Side-chain changes in a minibinder against a Halomonas DsrE family protein

The target was a DsrE family protein from Halomonas: MVDDVSRLITLSRAPYDSNTLREGLDVALVAAAFGEPVTLLFQGQGVLALVKDQAAGAPGQKAVHPILAMLEMYDIDELLVAEESLLRLGLAAEQLIPAAQVISNAELAALYRGGRDILHF

The starting binder was: PIHFYNISPSTLRRIYRRARSIISSFYDFVDDLLDGNDDDGDDDENKEELAELPEEFKEFIRSILEDLLQ

The two are predicted to dock like this:
Amino acid sequence: MVDDVSRLITLSRAPYDSNTLREGLDVALVAAAFGEPVTLLFQGQGVLALVKDQAAGAPGQKAVHPILAMLEMYDIDELLVAEESLLRLGLAAEQLIPAAQVISNAELAALYRGGRDILHF
Amino acid sequence: PIHFYNISPSTLRRIYRRARSIISSFYDFVDDLLDGNDDDGDDDENKEELAELPEEFKEFIRSILEDLLQ
């Protein structure tokens, strides 16, 4: 019972292009409501959800910030970001909110090999 | 042994579908409270209401699970 494995939810869609990111975050909140430990992995364009609020006037930006507040309220604090995805988008880790934890390709592989239930969005 | 908190992906999706409108309402409520941070005099009540949301949501989600396990 000491080896609780968190539920892994992966988020790969841009926050402003579809409802898919929102749906993944909703499922994370439901899982957290049952007391399951939840880990979020942002990859691909999903990493854009965690970019700091530095682009004044960006049209879809405010749709994400209430979601981030909800995650904090529900004790979802493992917000992992695939380093390769940042590199592909030309983003630096310093552009992400402080809660974001950038992980290497080796750490990403360990996540996938860890035997957790994974939900992809 | 079956754990209460090890919910299958299909059951989790069914719960989400039943809960999605209330989740949307929680997002709207949180957004309104965060936009109202600079109201004077009402801040303590707004922050207290925000702190109650996780428990209200958890109770609602738990009730849906109990219905599904019937």

All structures and binding effects here were predicted by computation, so experiments might show otherwise.

The starting binder served as the first template, the design on which changes were made. The first variant combined p.Ser24Tyr, p.Val30Trp, p.Pro54Trp and p.Phe57Glu. Binder Ser24 had grazed target Arg22, Val30 had touched target Met70, Pro54 had met target Met73 and Tyr74, and Phe57 had lain against target Leu29, Val30, Ala33 and Tyr74. The binder bearing these changes was predicted to underperform the template and was dropped. It could not be placed reliably on the target. A charge in a nonpolar patch or crowding by the larger rings might have been responsible.

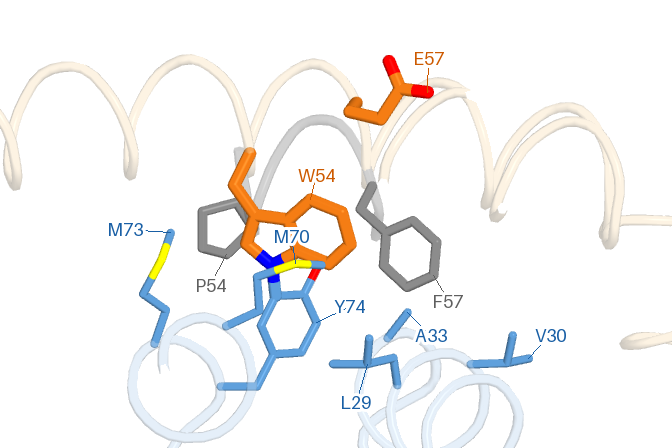
Changes p.Pro54Trp and p.Phe57Glu, with old side chains in gray, new ones in orange, and target Leu29, Val30, Ala33, Met70, Met73 and Tyr74 in blue. Each close-up shows one of several predicted models, with close polar atoms joined by dashes; the description keeps to bonds found in a majority of the models.

Next came p.Tyr5Phe, p.Asn6Gln, p.Asp31Ser and p.Ile61Val. Binder Tyr5 and Asn6 had skimmed the target around Glu36, Asp31 had touched target Pro66, and Ile61 had covered target Val30, Ala33 and Phe34. If these changes were made, binding would be expected to weaken, so the template stayed. No dependable binding arrangement emerged to explain the loss.

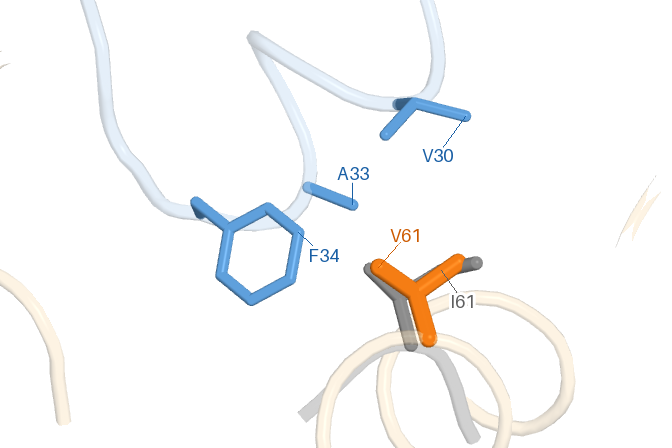
Change p.Ile61Val beside target Val30, Ala33 and Phe34.

Another variant carried p.His3Gln, p.Phe26His, p.Arg62Asn and p.Leu65Phe. Binder His3 had lacked a steady partner, Phe26 had touched target Met70, and Leu65 and, faintly, Arg62 had met target Phe34. Against the template, this variant lost on predicted affinity and was discarded. Its position on the target was uncertain, leaving the cause open.

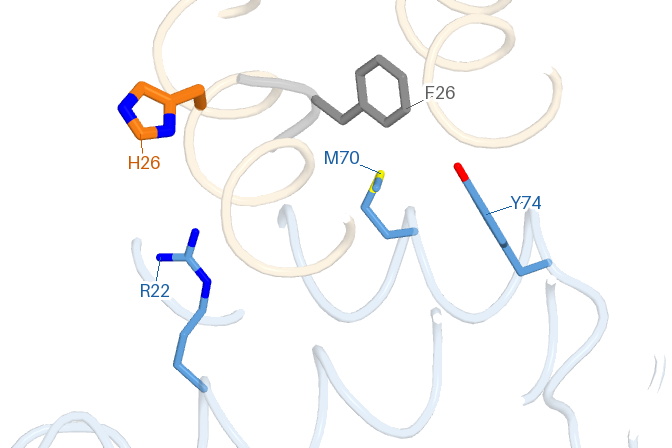
Change p.Phe26His, overlaid on the template's pose, with target Arg22, Met70 and Tyr74.

The changes p.Ile2Asn, p.Tyr16Thr, p.Lys58Glu and p.Ile61Leu followed. Binder Tyr16 had touched target Glu23, Asp26 and Val27, hydrogen bonding to the aspartate. Binder Lys58 had met target Ala33, Ile61 had covered target Val30, Ala33 and Phe34, and Ile2 had made no lasting contact. This variant was predicted to bind more strongly, and it became the template. Binder Thr16 now rested on target Asp26, Val27 and Val30, Glu58 added a hydrogen bond to target Tyr74, and Leu61 kept target Val30 and Phe34, although Phe57 lost target Tyr74. The compact threonine and the new bond may both have helped, but neither was tested alone.

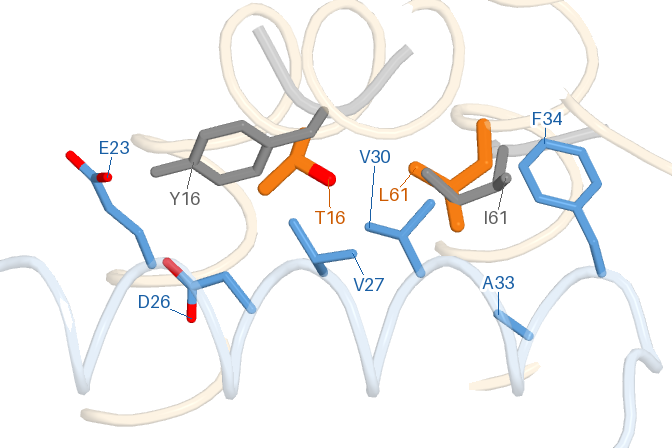
Changes p.Tyr16Thr and p.Ile61Leu with target Glu23, Asp26, Val27, Val30, Ala33 and Phe34.

This template received p.His3Leu and p.Pro54Met. Binder His3 had brushed target Phe34 and Gly35, while Pro54, in the second helix, had touched target Met73. The variant's predicted binding far outperformed the template's, and both changes were carried forward. Binder Met54 reached target Met73 and Tyr74, Leu34 gained target His65, and Leu3 had no steady partner. A long, flexible, nonpolar side chain plausibly suited the target's methionine and aromatic ring, though a contribution from position 3 could not be excluded.

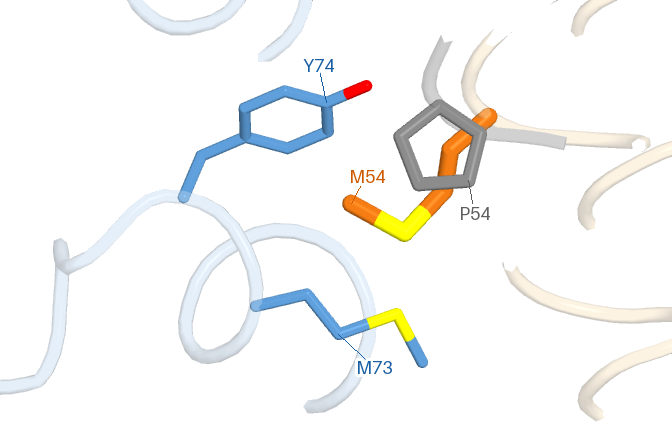
Change p.Pro54Met beside target Met73 and Tyr74.

Then came p.Pro1Ser, p.Asn6Arg and p.Phe26Leu. Binder Pro1 had been free of the target, Asn6 had grazed target Arg7, Glu36 and Asp117, and Phe26 had touched target Met70 and Met73. The binder bearing these changes outperformed the template in the predictions and replaced it. Binder Leu26 kept target Met70, and Arg6 skimmed target Val5 and Glu36. Binder Tyr27 gained target Leu29 and a hydrogen bond to target Asp26, while Met54 gained target Met70. The smaller leucine may have let its neighbors settle closer.

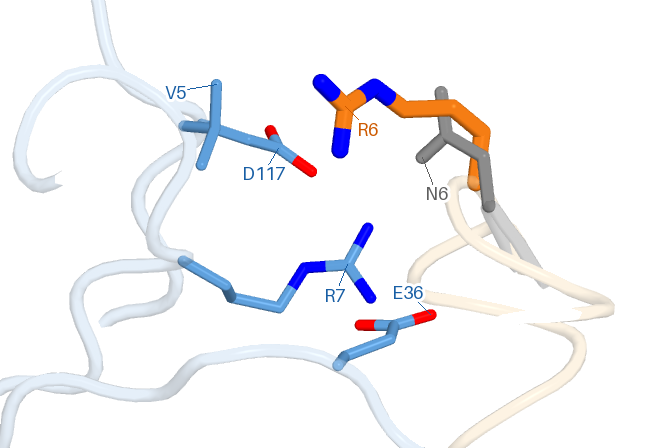
Change p.Asn6Arg near target Val5, Arg7, Glu36 and Asp117.

The next variant paired p.Arg6Phe with p.Met54Gly. Binder Arg6 had only those faint contacts, whereas Met54 had spanned target Met70, Met73 and Tyr74. If this pair were introduced, binding would be expected to suffer, so it was not kept. Binder Phe6 lay against target Arg7 and Asp117, but Gly54 scarcely reached target Tyr74. Glycine lacks a side chain and favors helices poorly, which likely outweighed any gain in the loop.

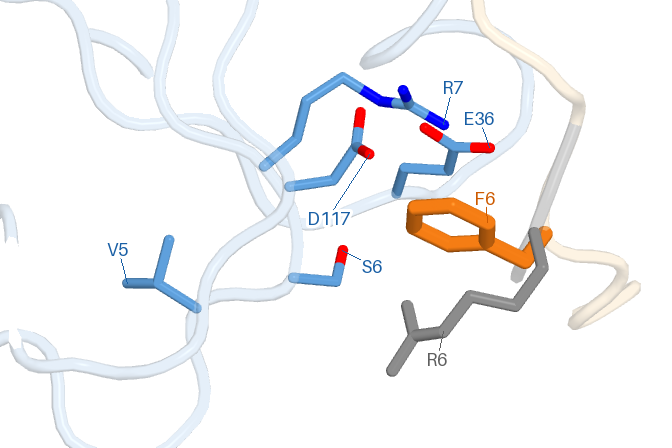
Change p.Arg6Phe near target Val5, Ser6, Arg7, Glu36 and Asp117.

A further variant combined p.Phe4His, p.Pro9His, p.Leu12Phe and p.Leu65Asn. Binder Phe4 had no stable contact, Pro9 had touched target Leu119, Leu12 had met target Arg7, Val27 and Ala31, and Leu65 had met target Phe34. Against the template, it lost on computed affinity and was dropped. Those contacts persisted, Phe12 added target Val30, and binder Arg13 and Arg20 formed salt bridges with target Glu23 and Asp26, respectively. However, binder Ile7 lost its backbone hydrogen bond to target Glu36. That loss, or polar asparagine against an aromatic ring, may have cost more than the additions returned.

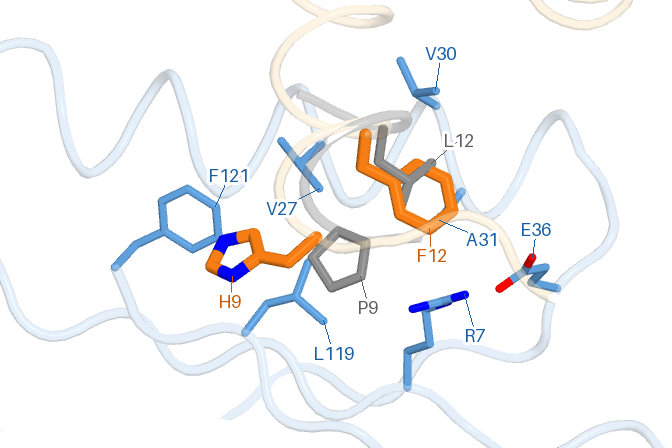
Changes p.Leu12Phe and p.Pro9His with target Arg7, Val27, Val30, Ala31 and Leu119.

The set p.Phe4His, p.Pro9Thr, p.Arg13Leu and p.Asp38Ala followed. Binder Pro9 and Arg13 had touched target Leu119 and Phe121, respectively, while Phe4 and Asp38 had no regular partners. This variant was predicted to bind about as strongly, and the template stayed. Binder Thr9 kept target Leu119, His4 met target Val5, and Leu13 only brushed target Val27 and Phe121. Small gains and losses may have cancelled.

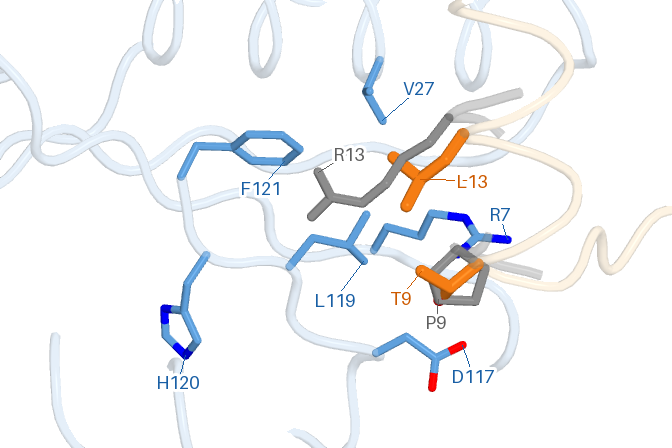
Changes p.Pro9Thr and p.Arg13Leu near target Val27, Leu119 and Phe121.

The changes p.Lys47Arg and p.Ala51Arg altered second-helix residues without lasting target contacts. The variant's modelled binding paralleled that of the template, which was retained. Neither arginine engaged the target, presumably explaining the tie.

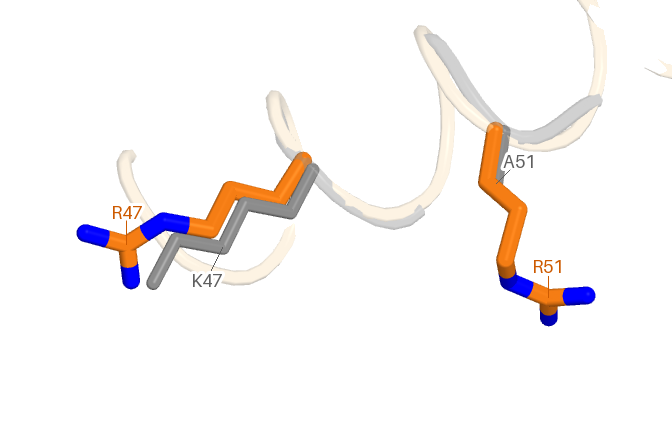
Changes p.Lys47Arg and p.Ala51Arg, with no target residue near enough to draw.

Next were p.Ile7Leu, p.Pro9Thr and p.Val30Ala. Binder Ile7 had touched target Phe34 and made backbone hydrogen bonds to target Arg7 and Glu36. Binder Pro9 had met target Leu119, and binder Val30 had met target Pro66 and Met70. The binder bearing these changes was predicted to underperform the template and was set aside. Positions 7 and 9 kept their contacts, but Ala30 lost target Met70. Although binder Leu50 gained that methionine, Tyr27 lost it, along with target Leu29 and the bond to target Asp26. Alanine may have been too small to support this region.

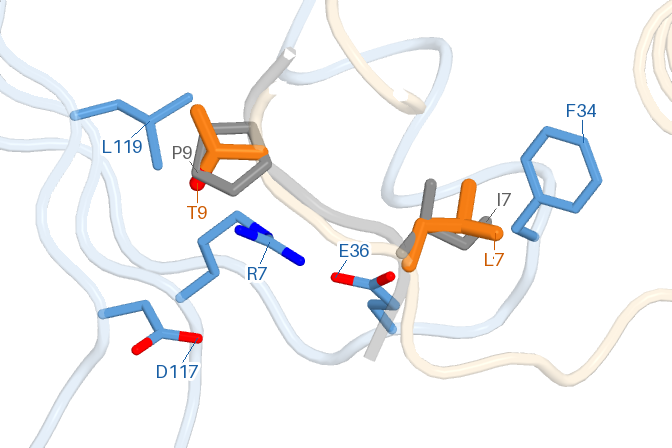
Changes p.Ile7Leu and p.Pro9Thr with target Arg7, Phe34, Glu36 and Leu119.

Another variant joined p.Ile7Leu, at the loop position beside target Arg7, Phe34 and Glu36, to p.Glu56Asp, which lay off the interface. If these changes were made, binding would be expected to stay about the same, so the template stood. Binder Leu7 preserved the isoleucine's contacts, as seemed reasonable for a similar side chain at a position that bonded through its backbone.

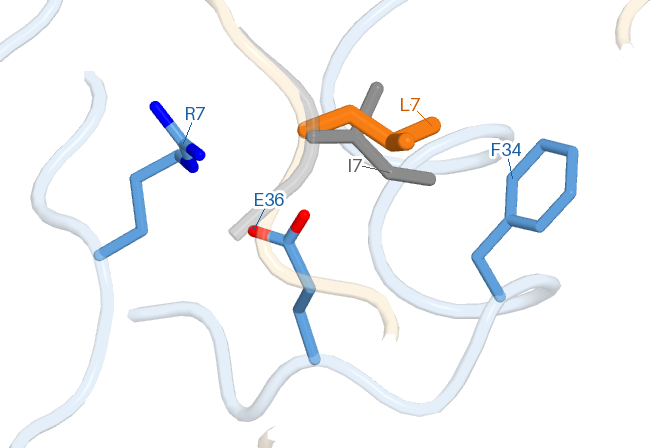
Change p.Ile7Leu beside target Arg7, Phe34 and Glu36.

Among the residues replaced by p.Pro9Thr, p.Lys47Arg and p.Ile64Val, only Pro9 had a steady partner, target Leu119. Against the template, this variant tied on predicted affinity and was not adopted. Binder Thr9 maintained the contact. With both p.Ile7Leu and p.Pro9Thr apparently tolerated, p.Val30Ala became the likeliest cause of the earlier loss.

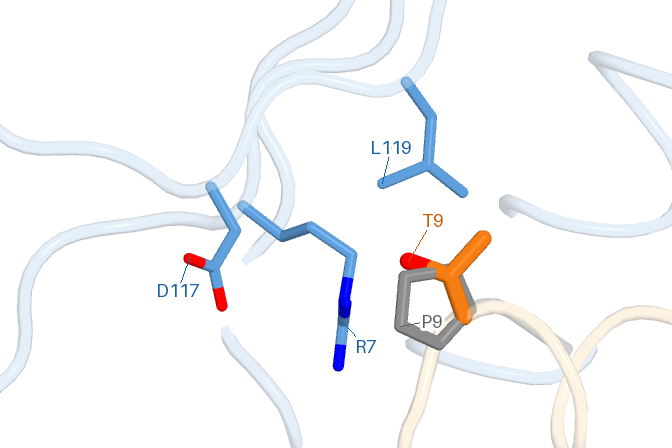
Change p.Pro9Thr near target Arg7, Asp117 and Leu119.

The pair p.Ile7Leu and p.Lys47Arg again combined the loop residue beside target Arg7, Phe34 and Glu36 with one outside the interface. The variant was predicted to bind about as strongly as the template, which remained. The loop contacts held, binder Phe4 gained target Phe34, and Arg13 formed a salt bridge with target Glu23, apparently to little benefit.

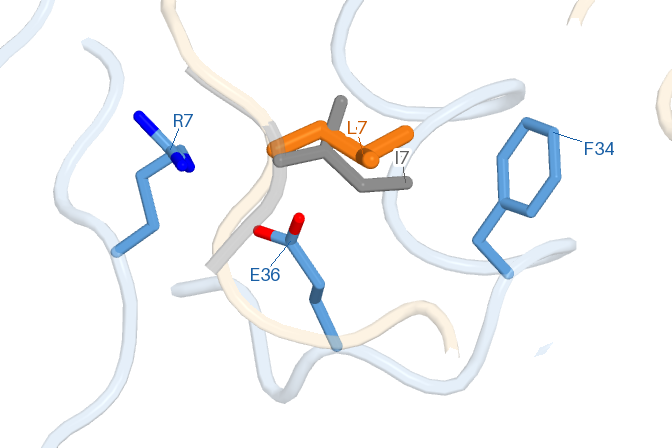
Change p.Ile7Leu with target Arg7, Phe34 and Glu36.

Then came p.Ile15Glu, p.Val30Phe and p.Arg62Ile. Binder Ile15 had rested on target Val30 and Phe34, binder Val30 had met target Pro66 and Met70, and Arg62 had grazed target Phe34. The variant's predicted binding fell far short of the template's, and it was discarded. Binder Phe30 added target Ala69 and Met73, but Glu15 and Ile62 had no steady contacts. Binder Tyr27, Leu50 and Met54 lost target Leu29, Met73 and Met70, respectively. Glutamate likely suited the nonpolar patch poorly, and the bulky ring may have displaced its neighbors.

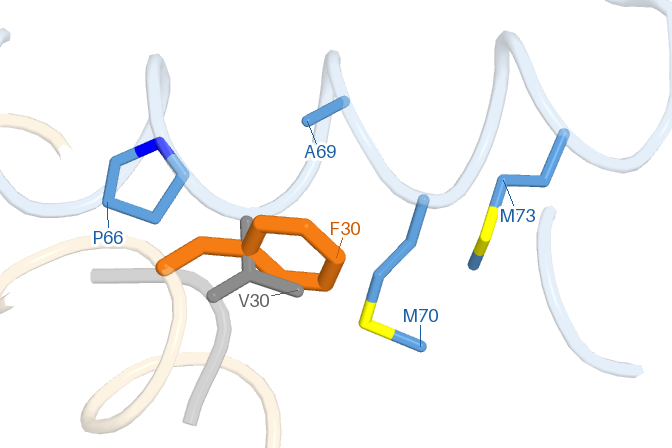
Change p.Val30Phe beside target Pro66, Ala69, Met70 and Met73.

The next variant carried p.Ile7Trp, p.Tyr27Thr and p.Leu61Phe. Binder Ile7 had held target Arg7, Phe34 and Glu36, and Leu61 had touched target Val30 and Phe34. Binder Tyr27 had nestled among target Arg22, Asp26, Leu29, Ile67 and Met70, hydrogen bonding to the aspartate. The binder bearing these changes greatly underperformed the template in the predictions and was dropped. Binder Thr27 bonded to target Arg22 but no longer reached Asp26 or Leu29, Trp7 lost the bond to target Glu36, and Phe61 exchanged target Phe34 for Ala33. Threonine may have been too short and the rings too large.

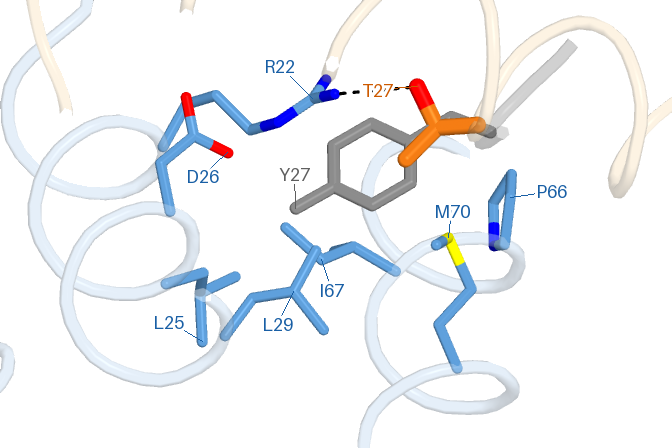
Change p.Tyr27Thr among target Arg22, Asp26, Leu29, Ile67 and Met70.

The changes p.Leu26Lys, p.Tyr27Phe and p.Leu65Met replaced that same tyrosine and the leucines touching target Met70 and Phe34. If they were made, binding would be expected to be severely compromised, so the template stayed. Binder Lys26 and Met65 kept those partners, but Phe27, lacking a hydroxyl, lost target Asp26 and Leu29 and met target Pro66, which binder Val30 relinquished. The missing hydrogen bond was a plausible cause, as was lysine's charge beside a methionine.

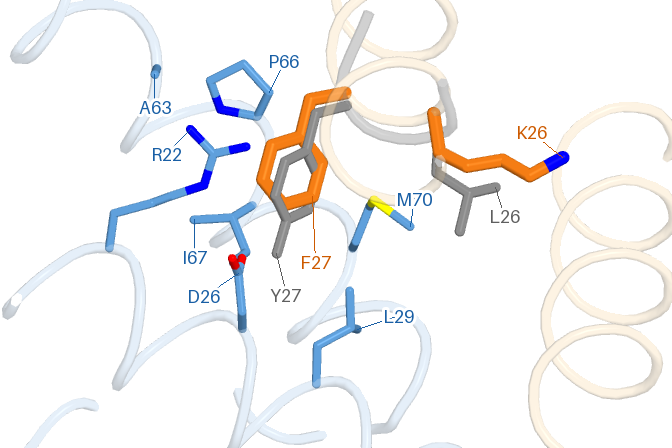
Changes p.Tyr27Phe and p.Leu26Lys with target Arg22, Asp26, Leu29, Pro66, Ile67 and Met70.

Another variant combined p.Asp31Ser, p.Leu50Glu and p.Leu61Gln. Binder Asp31 had touched target Pro66, Leu50 had met target Met73, and Leu61 had covered target Val30 and Phe34. Against the template, it lost heavily on predicted affinity and was rejected. Binder Ser31 kept its partner, and Gln61 retained target Phe34 and bonded to the backbone of target Ala33, but Glu50 disengaged. Binder Tyr27 shifted its hydrogen bond from target Asp26 to the backbone of target Ala63 and lost target Leu29 and Met70. The new polar bonds seemed poor substitutes for nonpolar packing.

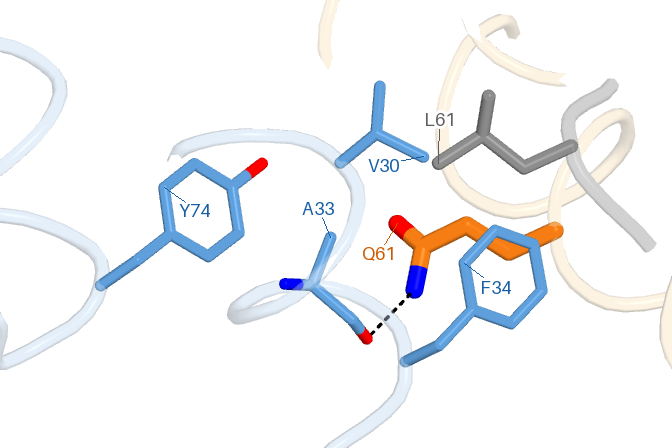
Change p.Leu61Gln near target Val30, Ala33, Phe34 and Tyr74.

Of the residues replaced by p.Phe4His, p.Ile23Val, p.Glu56Asp and p.Leu69Gln, only Ile23 had a consistent partner, target Asp26. The variant's computed binding paralleled the template's, and it was not adopted. Binder Val23 touched target Leu29 instead, and Asp35 formed a salt bridge with target Lys62. The slightly smaller branched side chain was apparently accommodated.

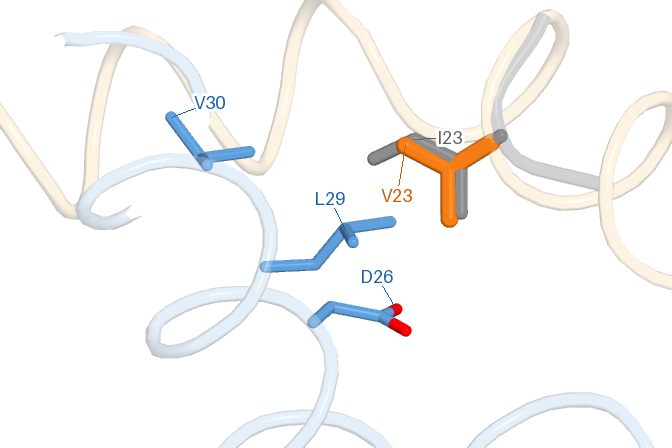
Change p.Ile23Val beside target Asp26, Leu29 and Val30.

The best design, predicted to bind far better than the start and with a confidently modelled interface, carried p.Pro1Ser, p.Ile2Asn, p.His3Leu, p.Asn6Arg, p.Tyr16Thr, p.Phe26Leu, p.Pro54Met, p.Lys58Glu and p.Ile61Leu: SNLFYRISPSTLRRITRRARSIISSLYDFVDDLLDGNDDDGDDDENKEELAELMEEFEEFLRSILEDLLQ

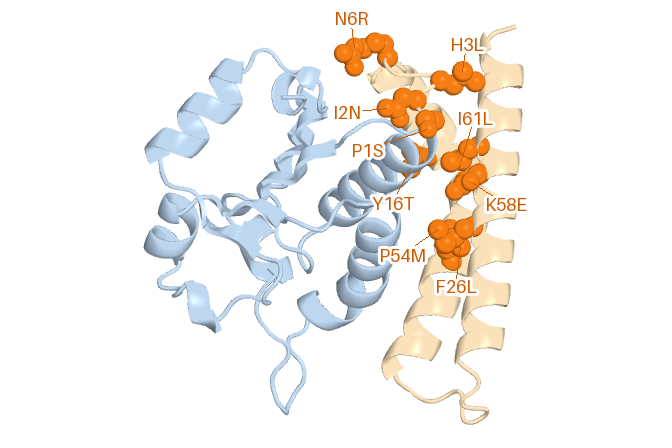
The whole final complex, with the target pale blue, the binder pale orange and side chains differing from the start as orange spheres.

Overall, the predictions favored nonpolar side chains of fitting size over two target patches. Binder Ile7, Leu12, Ile15, Leu61 and Leu65, with the compact Thr16, covered the region around target Val27, Val30 and Phe34. Binder Leu26, Val30, Leu50, Met54 and Phe57 covered the region around target Met70, Met73 and Tyr74. The favored polar contacts were hydrogen bonds from binder Tyr27 to target Asp26, from Glu58 to target Tyr74, and from the backbone at position 7 to target Arg7 and Glu36. Because changes came in groups, individual preferences remained inferences. With that caution, the predictions argued against charged or polar replacements at binder positions 15, 26, 50, 57, 61 and 65, glycine at 54, alanine or large rings at 30, and giving up the tyrosine at 27.